# Editing a nanobody against an alphaproteobacterial N-acetyltransferase

The site on this N-acetyltransferase from Alphaproteobacteria posed a mixed chemical problem. Leucines and isoleucines lay among lysines, arginines and a glutamate, so a binder had to contend with both greasy and charged surface. Burying nonpolar side chains can drive association, but burying a charge without a partner is costly. All the structures and binding effects described here were predicted by computation, and none was measured in a laboratory.

Target sequence: MPDAERPKKAAPSASETVGREDWPSKGRYRIVVDGVEAEMTYSRAGKELIIIDHTDVPAALRGRKVGERLARQAVEDARREGVAIIPLCPFAKAQIERHPEWQDVLRK

Starting nanobody (VHH): QVQLQESGGGLVQAGGSLRLSCAASGRTVIILLMGWFRQAPGKEREFVAAVEMGGGRRYNADSVKGRFTISRDNAKNTVSLQMNSLKPEDTAVYYCAAIVIHLRTGQSKMYWGQGTQVTVSS

The predicted pose of the binder on its target:
């Protein structure tokens, strides 16, 4: 009898919500999953543009869509705020290119 | 390797003007965006102004709109910041910054200058 045929999904904790720290000239998105922190940082160029300059998703979090969640939050916030994104970071660039519905926020 | 060289800082009375310049040097790169950030003692660095080198679109912090004008010279990979109606709160070290694509690798990277001091006395 296969007793382990369906592993239970881990429920998201409150710490698995993407947080944002935003200052007049820079900011970052942050999430903690299983005690491990991932982040995506940006510089602000006024109120019209952010430049995503770094993404750090530790190997322990690979395959958990953590980087996609960080990028999604950045895109959603950019739309709400009327801000364009330059994805300098190759990871963020790839995430946004993979999602046609996110292309409206790109500074081309 | 890209290097950014700022010039034009100094001491000026409130209400006066200064013009900053920044020249980028490097081979086999395309420069997408150049501009300035500034940092006053005890404060975080803040954005001032930037210009897209290709299309010329300009970005300005609200605190400098109408007073500072950024311009570009693509032939020299240079940007200039004309700073008018200067105020004591504009006192800071001004850092040139550039976003660059390296042609051989396709990688994008941000470079910073060493900074130039602007001091506005009342």
């Amino acid at each position: 009898m296969p007793d382990a045929e369906r592993p239970k999904k881990a429920a998201p904790s409150a710490s698995e919500t993407v947080g944002r720290e935003d200052w007049p000239s820079k900011g970052r998105y942050r999430i903690v999953v299983d005690g491990v922190e991932a982040e995506m940082t940006y510089s602000r160029a006024g109120k019209e543009l952010i430049i995503i300059d770094h993404t750090d998703v530790p190997a322990a979090l690979r395959g958990r869509k953590v980087g996609e969640r960080l990028a999604r939050q950045a895109v959603e916030d950019a739309r709400r705020e009327g801000v364009a994104i330059i994805p300098l970071c190759p990871f963020a660039k790839a995430q946004i290119e993979r999602h046609p519905e996110w292309q409206d926020v790109l500074r081309k | 390797q890209v290097q950014l060289q700022e010039s034009g800082g100094g001491l000026v009375q409130a209400g006066g003007s200064l013009r900053l310049s920044c020249a980028a040097s490097g081979r086999t790169v395309i420069i997408l965006l150049m501009g300035w950030f500034r940092q006053a003692p005890g404060k975080e660095r803040e954005f001032v102004a930037a210009v897209e080198m290709g299309g010329g679109r300009r970005y300005n912090a609200d605190s400098v709109k109408g007073r500072f004008t950024i311009s570009r010279d693509n032939a020299k990979n240079t940007v200039s910041l004309q700073m008018n109606s200067l105020k004591p709160e504009d006192t800071a070290v001004y850092y040139c910054a550039a976003i660059v694509i390296h042609l051989r690798t396709g990688q994008s990277k941000m470079y910073w200058g060493q900074g130039t001091q602007v001091t506005v006395s009342s």

Residues are numbered sequentially along each chain, not by an antibody scheme. Each design was made from the best one so far, called the reference, and compared with it. The first reference was the starting nanobody, which could not be placed on the target with any certainty.

## Design 1: E52H/Y59V

E52H/Y59V, both in the binder's CDR2, lowered predicted affinity. The pair replaced an acid with an imidazole and a large aromatic ring with a small branched side chain. Neither version had a dependable binding geometry, so no contact could be blamed, and the starting nanobody remained the reference.

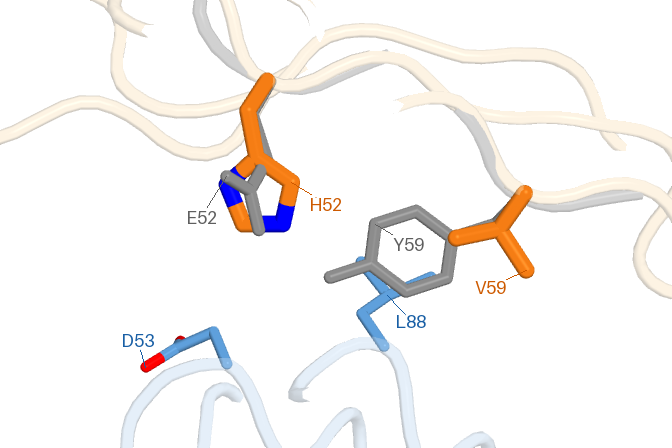
E52H/Y59V near target D53 and L88, with the old binder laid onto the new pose and, as in all close-ups, old side chains gray, new ones orange and target residues blue. These views use one predicted model apiece and draw its polar contacts as dashes; some don't hold up in repeat predictions, and the text doesn't count them.

## Design 2: I99L

With I99L in CDR3, predicted affinity fell. Leucine has the same size and greasiness as isoleucine but branches one carbon farther from the backbone, which changes both its shape and its backbone preferences. The binder's placement stayed uncertain, leaving the cause open, and I99 was retained.

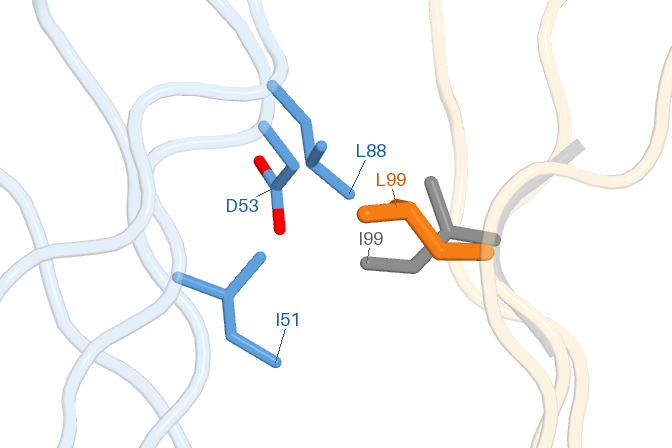
I99L near target I51, D53 and L88, with the old binder overlaid on the new pose.

## Design 3: E52D/Y59N

The CDR2 pair E52D/Y59N left predicted affinity about where it was. Aspartate kept the negative charge on a shorter arm, while asparagine put a small amide in place of the ring. Both edits might have been neutral, or they might have offset each other. No reliable complex emerged to decide the matter, and neither was kept.

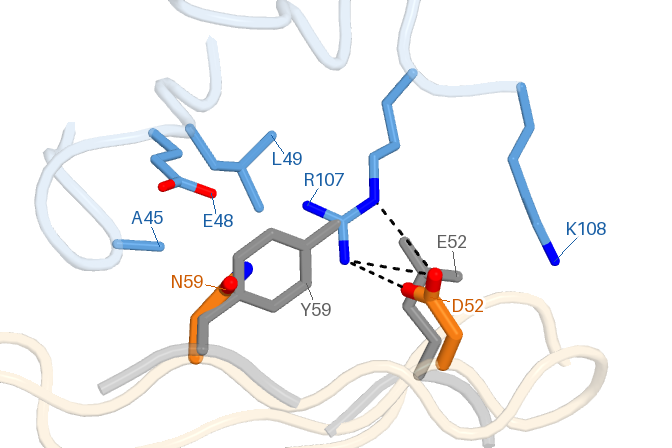
E52D/Y59N with target A45, E48, L49, R107 and K108.

## Design 4: L33Q/K109S

Predicted affinity dropped with L33Q/K109S. The first edit made a hydrophobic CDR1 position polar, and the second removed a long, positively charged side chain from CDR3. With the docking still unresolved, the loss could not be traced to either, and both were discarded.

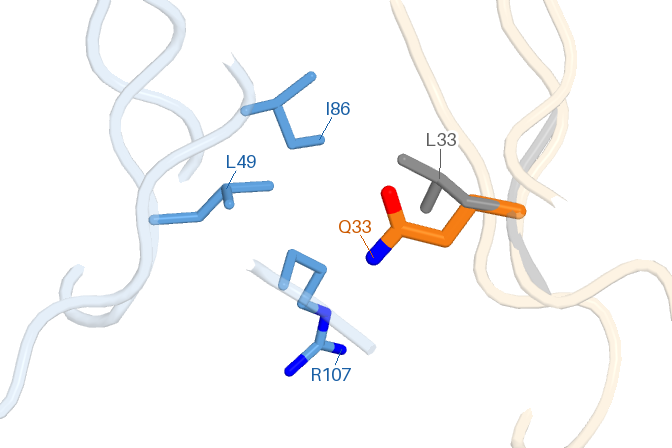
The L33Q edit with target L49, I86 and R107, the old binder superimposed on the new pose.

## Design 5: S108M/M110V

S108M/M110V weakened predicted binding. Within CDR3, a small hydroxyl side chain became a long, flexible thioether, and a nearby methionine became a short valine. A benefit at one position could have been masked by damage at the other, but there were no trustworthy contacts to inspect. The reference did not change.

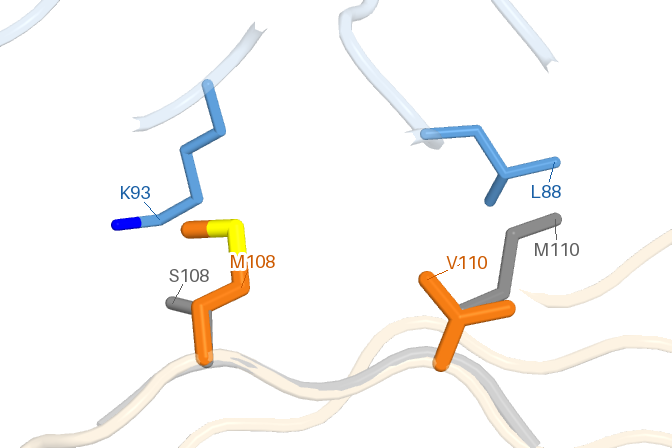
S108M/M110V near target L88 and K93, with the old binder laid onto the new pose.

## Design 6: K109I

K109I also brought predicted affinity down. Removing a lysine might be expected to help against a target surface carrying several basic residues, yet neither design that replaced this CDR3 lysine improved the prediction. The binding mode remained undefined and offered no explanation, so K109 stayed.

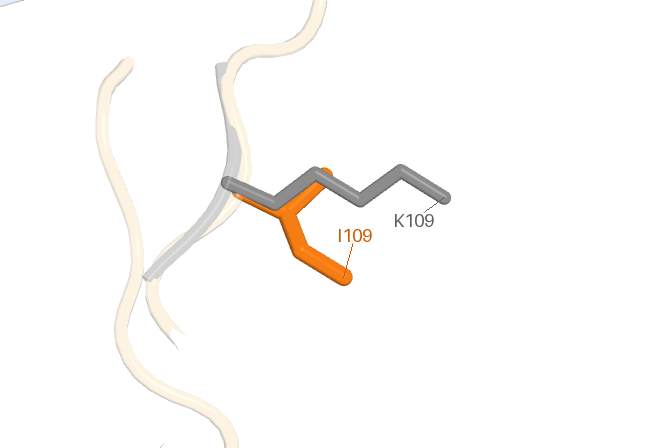
K109I, with the old binder overlaid on the new pose and no target residue close enough to draw.

## Design 7: Y59S

For Y59S, predicted affinity was lower than for the reference. Serine retained a hydroxyl but gave up the ring and most of the reach of this CDR2 tyrosine. As a lone edit, it showed that the model preferred tyrosine to serine here, although the uncertain placement hid the reason. It was not carried forward.

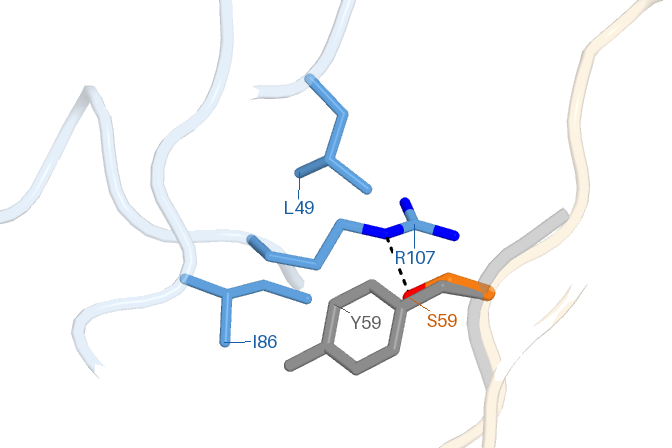
Y59S near target L49, I86 and R107, with the old binder superimposed on the new pose.

## Design 8: R57M/Y59I

R57M/Y59I reduced predicted affinity. Both edits put aliphatic character into CDR2, one at the expense of a positive charge and the other of an aromatic ring and its hydroxyl. The greasier loop still found no well-defined place on the target, and the pair was dropped.

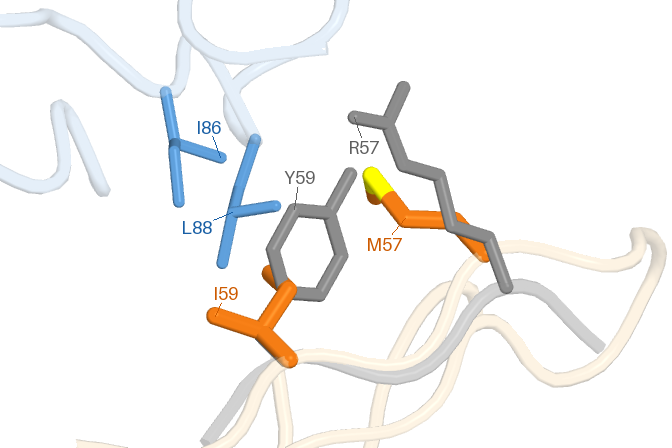
R57M/Y59I near target I86 and L88, with the old binder laid onto the new pose.

## Design 9: E52Q/Y59L

A fall in predicted affinity followed E52Q/Y59L. Glutamine preserved the length of glutamate without its charge, and leucine offered nonpolar bulk without a ring. Again the complex was too uncertain to read, and the reference stood. No design replacing Y59 had yet improved on it, though most had carried a second edit.

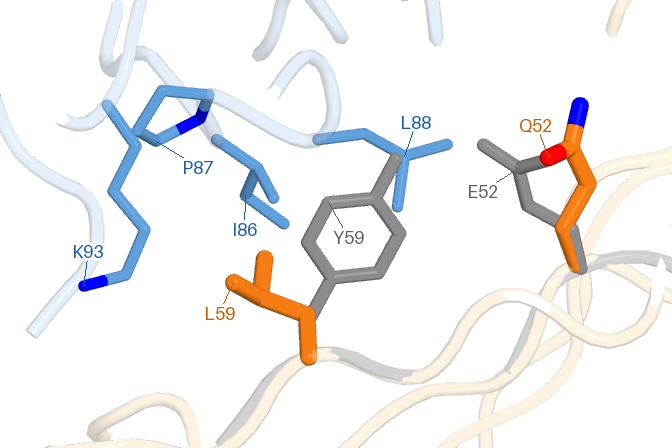
E52Q/Y59L near target I86, P87, L88 and K93, with the old binder overlaid on the new pose.

## Design 10: R57P

R57P made predicted binding weaker. Proline removed a charge from CDR2, took away a backbone NH and restricted the loop's conformation. Any of these could have mattered, and without a credible docked arrangement they could not be told apart. The edit was set aside.

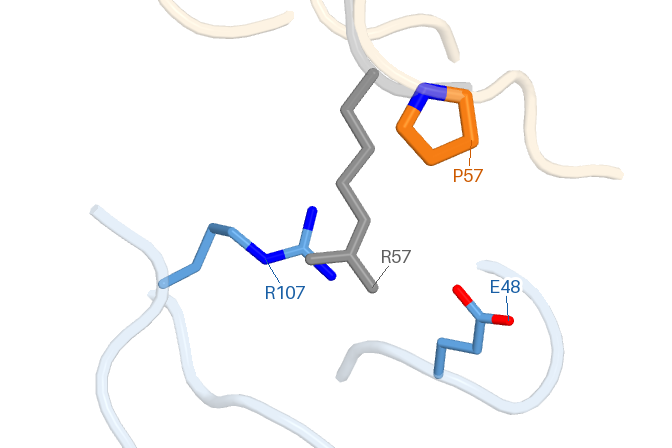
R57P with target E48 and R107.

## Design 11: S108L

With S108L in CDR3, predicted affinity rose sharply. The binder now took up a well-defined position, in which its L108 rested against target P87 at the end of a strand, L88 in the following loop and K93 in a helix. Proline, leucine and the hydrocarbon stem of a lysine together offer a nonpolar surface that serine is too small and polar to cover. Leucine probably supplied a hydrophobic anchor there. Methionine had brought no such gain in design 5, though its shape differed and it came with M110V.

The rest of the interface could now be read. Binder I99 lay against target I51 and I86, binder L32 against target I86, and binder Y59 against target E48 and L49. The binder's E52 and R57 formed salt bridges with target R107 and E48, respectively. This design became the reference.

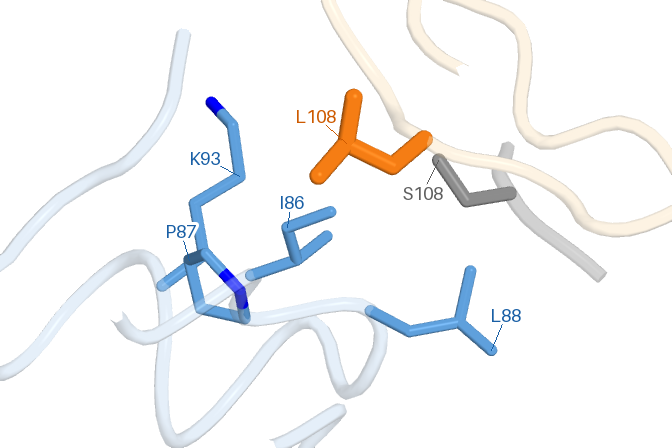
S108L with target I86, P87, L88 and K93.

## Design 12: I99F

I99F caused a steep fall in predicted affinity. The isoleucine in CDR3 had nestled against the target's strand residues I51 and I86, whereas phenylalanine met target D53 and L88, and the whole binder moved. Other contacts disappeared too: binder L32 with target I86, binder framework residue F47 with target G46, and binder Y59 with target E48.

The rigid ring probably could not fit where isoleucine had. Since the same-sized leucine had also lowered predicted affinity, albeit in the starting nanobody, the position seemed to depend on shape as well as hydrophobicity. The S108L design remained the reference.

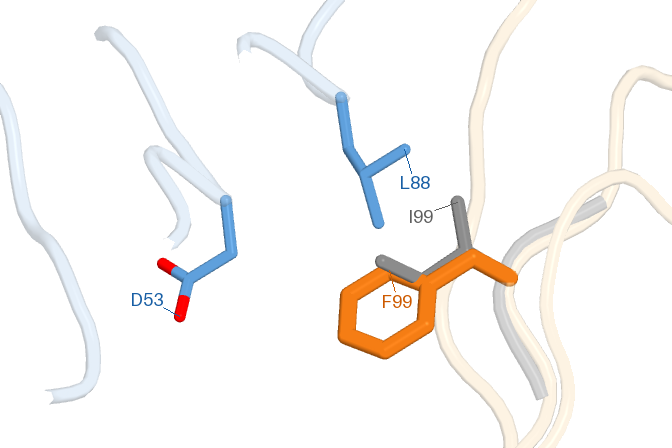
I99F near target D53 and L88, with the old binder laid onto the new pose.

## Design 13: E52M/R57K

Predicted affinity rose with E52M/R57K in CDR2. Binder E52 had been ion-paired with R107 in the target's C-terminal loop, and methionine instead lay against that arginine. Binder R57 had paired with target E48 but also sat close to the like charge of target R107. Lysine kept the E48 salt bridge without that close approach. In CDR1, binder L33 gained a contact with target L49.

Relief of charge repulsion and extra nonpolar contact may have outweighed the lost salt bridge, which can be worth little when exposed to water. Neither edit was tested alone, so the credit belonged to the pair. Both were carried into the new reference.

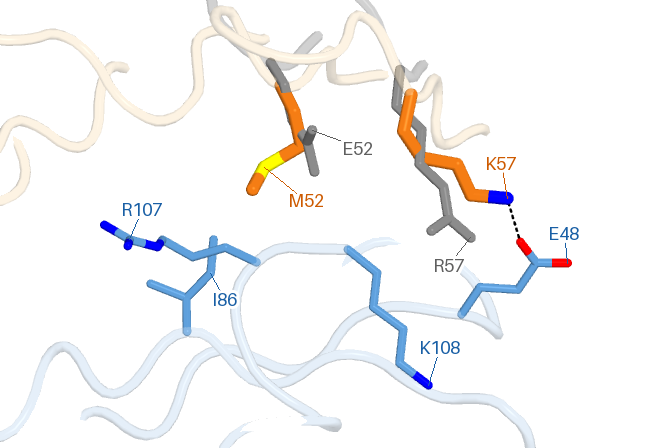
E52M/R57K with target E48, I86, R107 and K108.

## Design 14: Y59E/L108I

Y59E/L108I sent predicted affinity far down. In the reference, binder Y59 had covered target E48 and L49, while binder L108 had covered target P87, L88 and K93. After the edits, the binder no longer had a reliable position at all.

Glutamate would have brought a negative charge beside target E48 while removing the ring, and isoleucine's branch next to the backbone may have fitted the leucine's site poorly. Both explanations were inferences, and either edit could have caused most of the loss. Neither was kept.

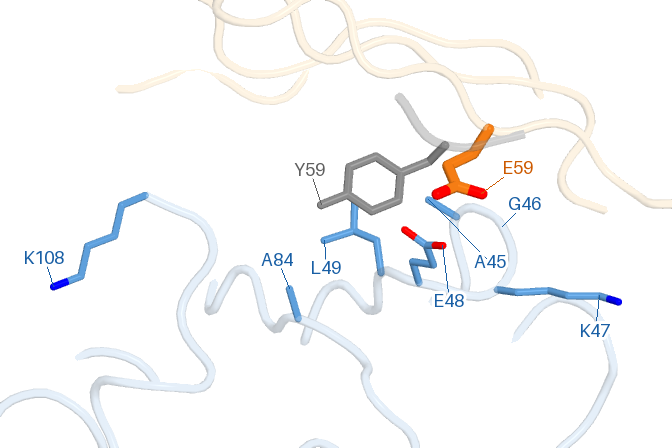
The Y59E edit with target A45, G46, K47, E48, L49, A84 and K108.

## Design 15: G55D/H102Y

G55D/H102Y raised predicted affinity. Binder G55 in CDR2 had made no consistent contact with the target, but aspartate formed a salt bridge with target R107. Binder Y59 also gained a hydrogen bond to that arginine. Position 102 in CDR3 had no lasting contact as either histidine or tyrosine.

The new aspartate gave target R107 an acidic partner again while binder M52 stayed alongside it. That made G55D the more plausible contributor, but it was not isolated, and an indirect effect of H102Y remained possible. Both edits entered the reference.

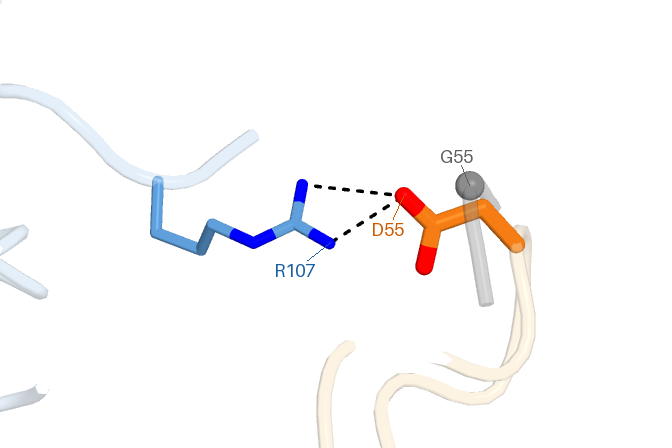
The G55D edit with target R107.

## Design 16: G106Y

After G106Y in CDR3, predicted affinity was essentially unchanged. Glycine had made a backbone hydrogen bond to target K93, and tyrosine made the same bond without adding a contact. A main-chain interaction can survive a large side-chain swap if the loop keeps its shape, as apparently happened here. The edit was not adopted.

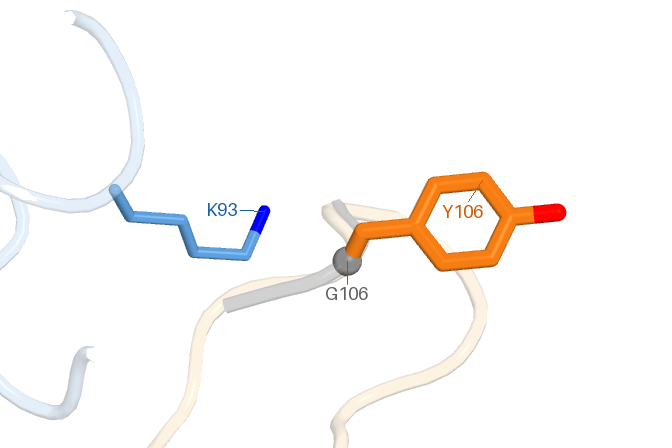
G106Y with target K93.

## The resulting nanobody

Design 15 was the best overall, carrying E52M/G55D/R57K/H102Y/S108L. Its predicted affinity was far above that of the starting nanobody, and its interface was modelled with confidence.

Final sequence: QVQLQESGGGLVQAGGSLRLSCAASGRTVIILLMGWFRQAPGKEREFVAAVMMGDGKRYNADSVKGRFTISRDNAKNTVSLQMNSLKPEDTAVYYCAAIVIYLRTGQLKMYWGQGTQVTVSS

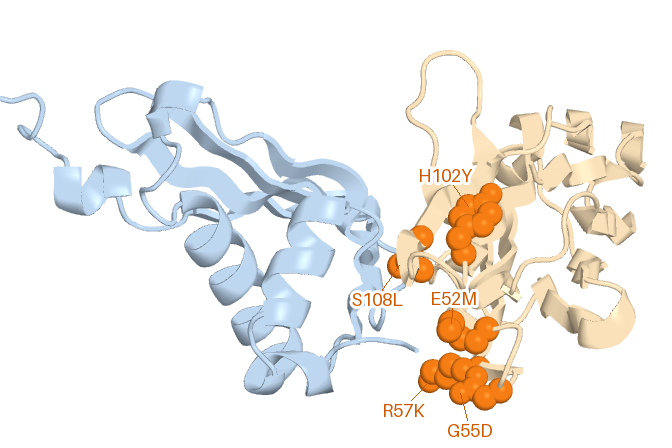
The whole final complex, with the target pale blue, the binder pale orange and side chains that differ from the start shown as orange spheres.

## What the predictions favor at this site

The predictions favored a hydrophobic center made of well-fitted aliphatic side chains. The clearest evidence was for leucine at binder position 108, against target P87, L88 and K93, and isoleucine at 99, against target I51 and I86. Around them, binder M110 touched target L88, binder L33 met target L49 and I86, and binder L32 met target I86 and K108.

In CDR2, the favored arrangement addressed target E48 and R107 together. Binder K57 paired with E48, binder D55 paired with R107, and binder M52 lay along that arginine. Tyrosine at binder position 59 served both purposes, covering target E48 and L49 while hydrogen-bonding to R107.

The binder's framework extended the modelled interface, with E44 pairing with target K26, D62 pairing with target K47, and F47 lying against target A45 and G46. Those positions were never varied, so their importance was untested. Binder position 106 reached target K93 through its backbone and accepted either glycine or tyrosine.

The predictions argued against leucine or phenylalanine at binder position 99, proline at 57, isoleucine at 109, and giving up the tyrosine at 59. More tentatively, they favored keeping the binder's positive charge clear of target R107. Extra hydrophobic bulk was not enough in itself: the favored side chains were those that matched the shape and charge of the target surface beside them.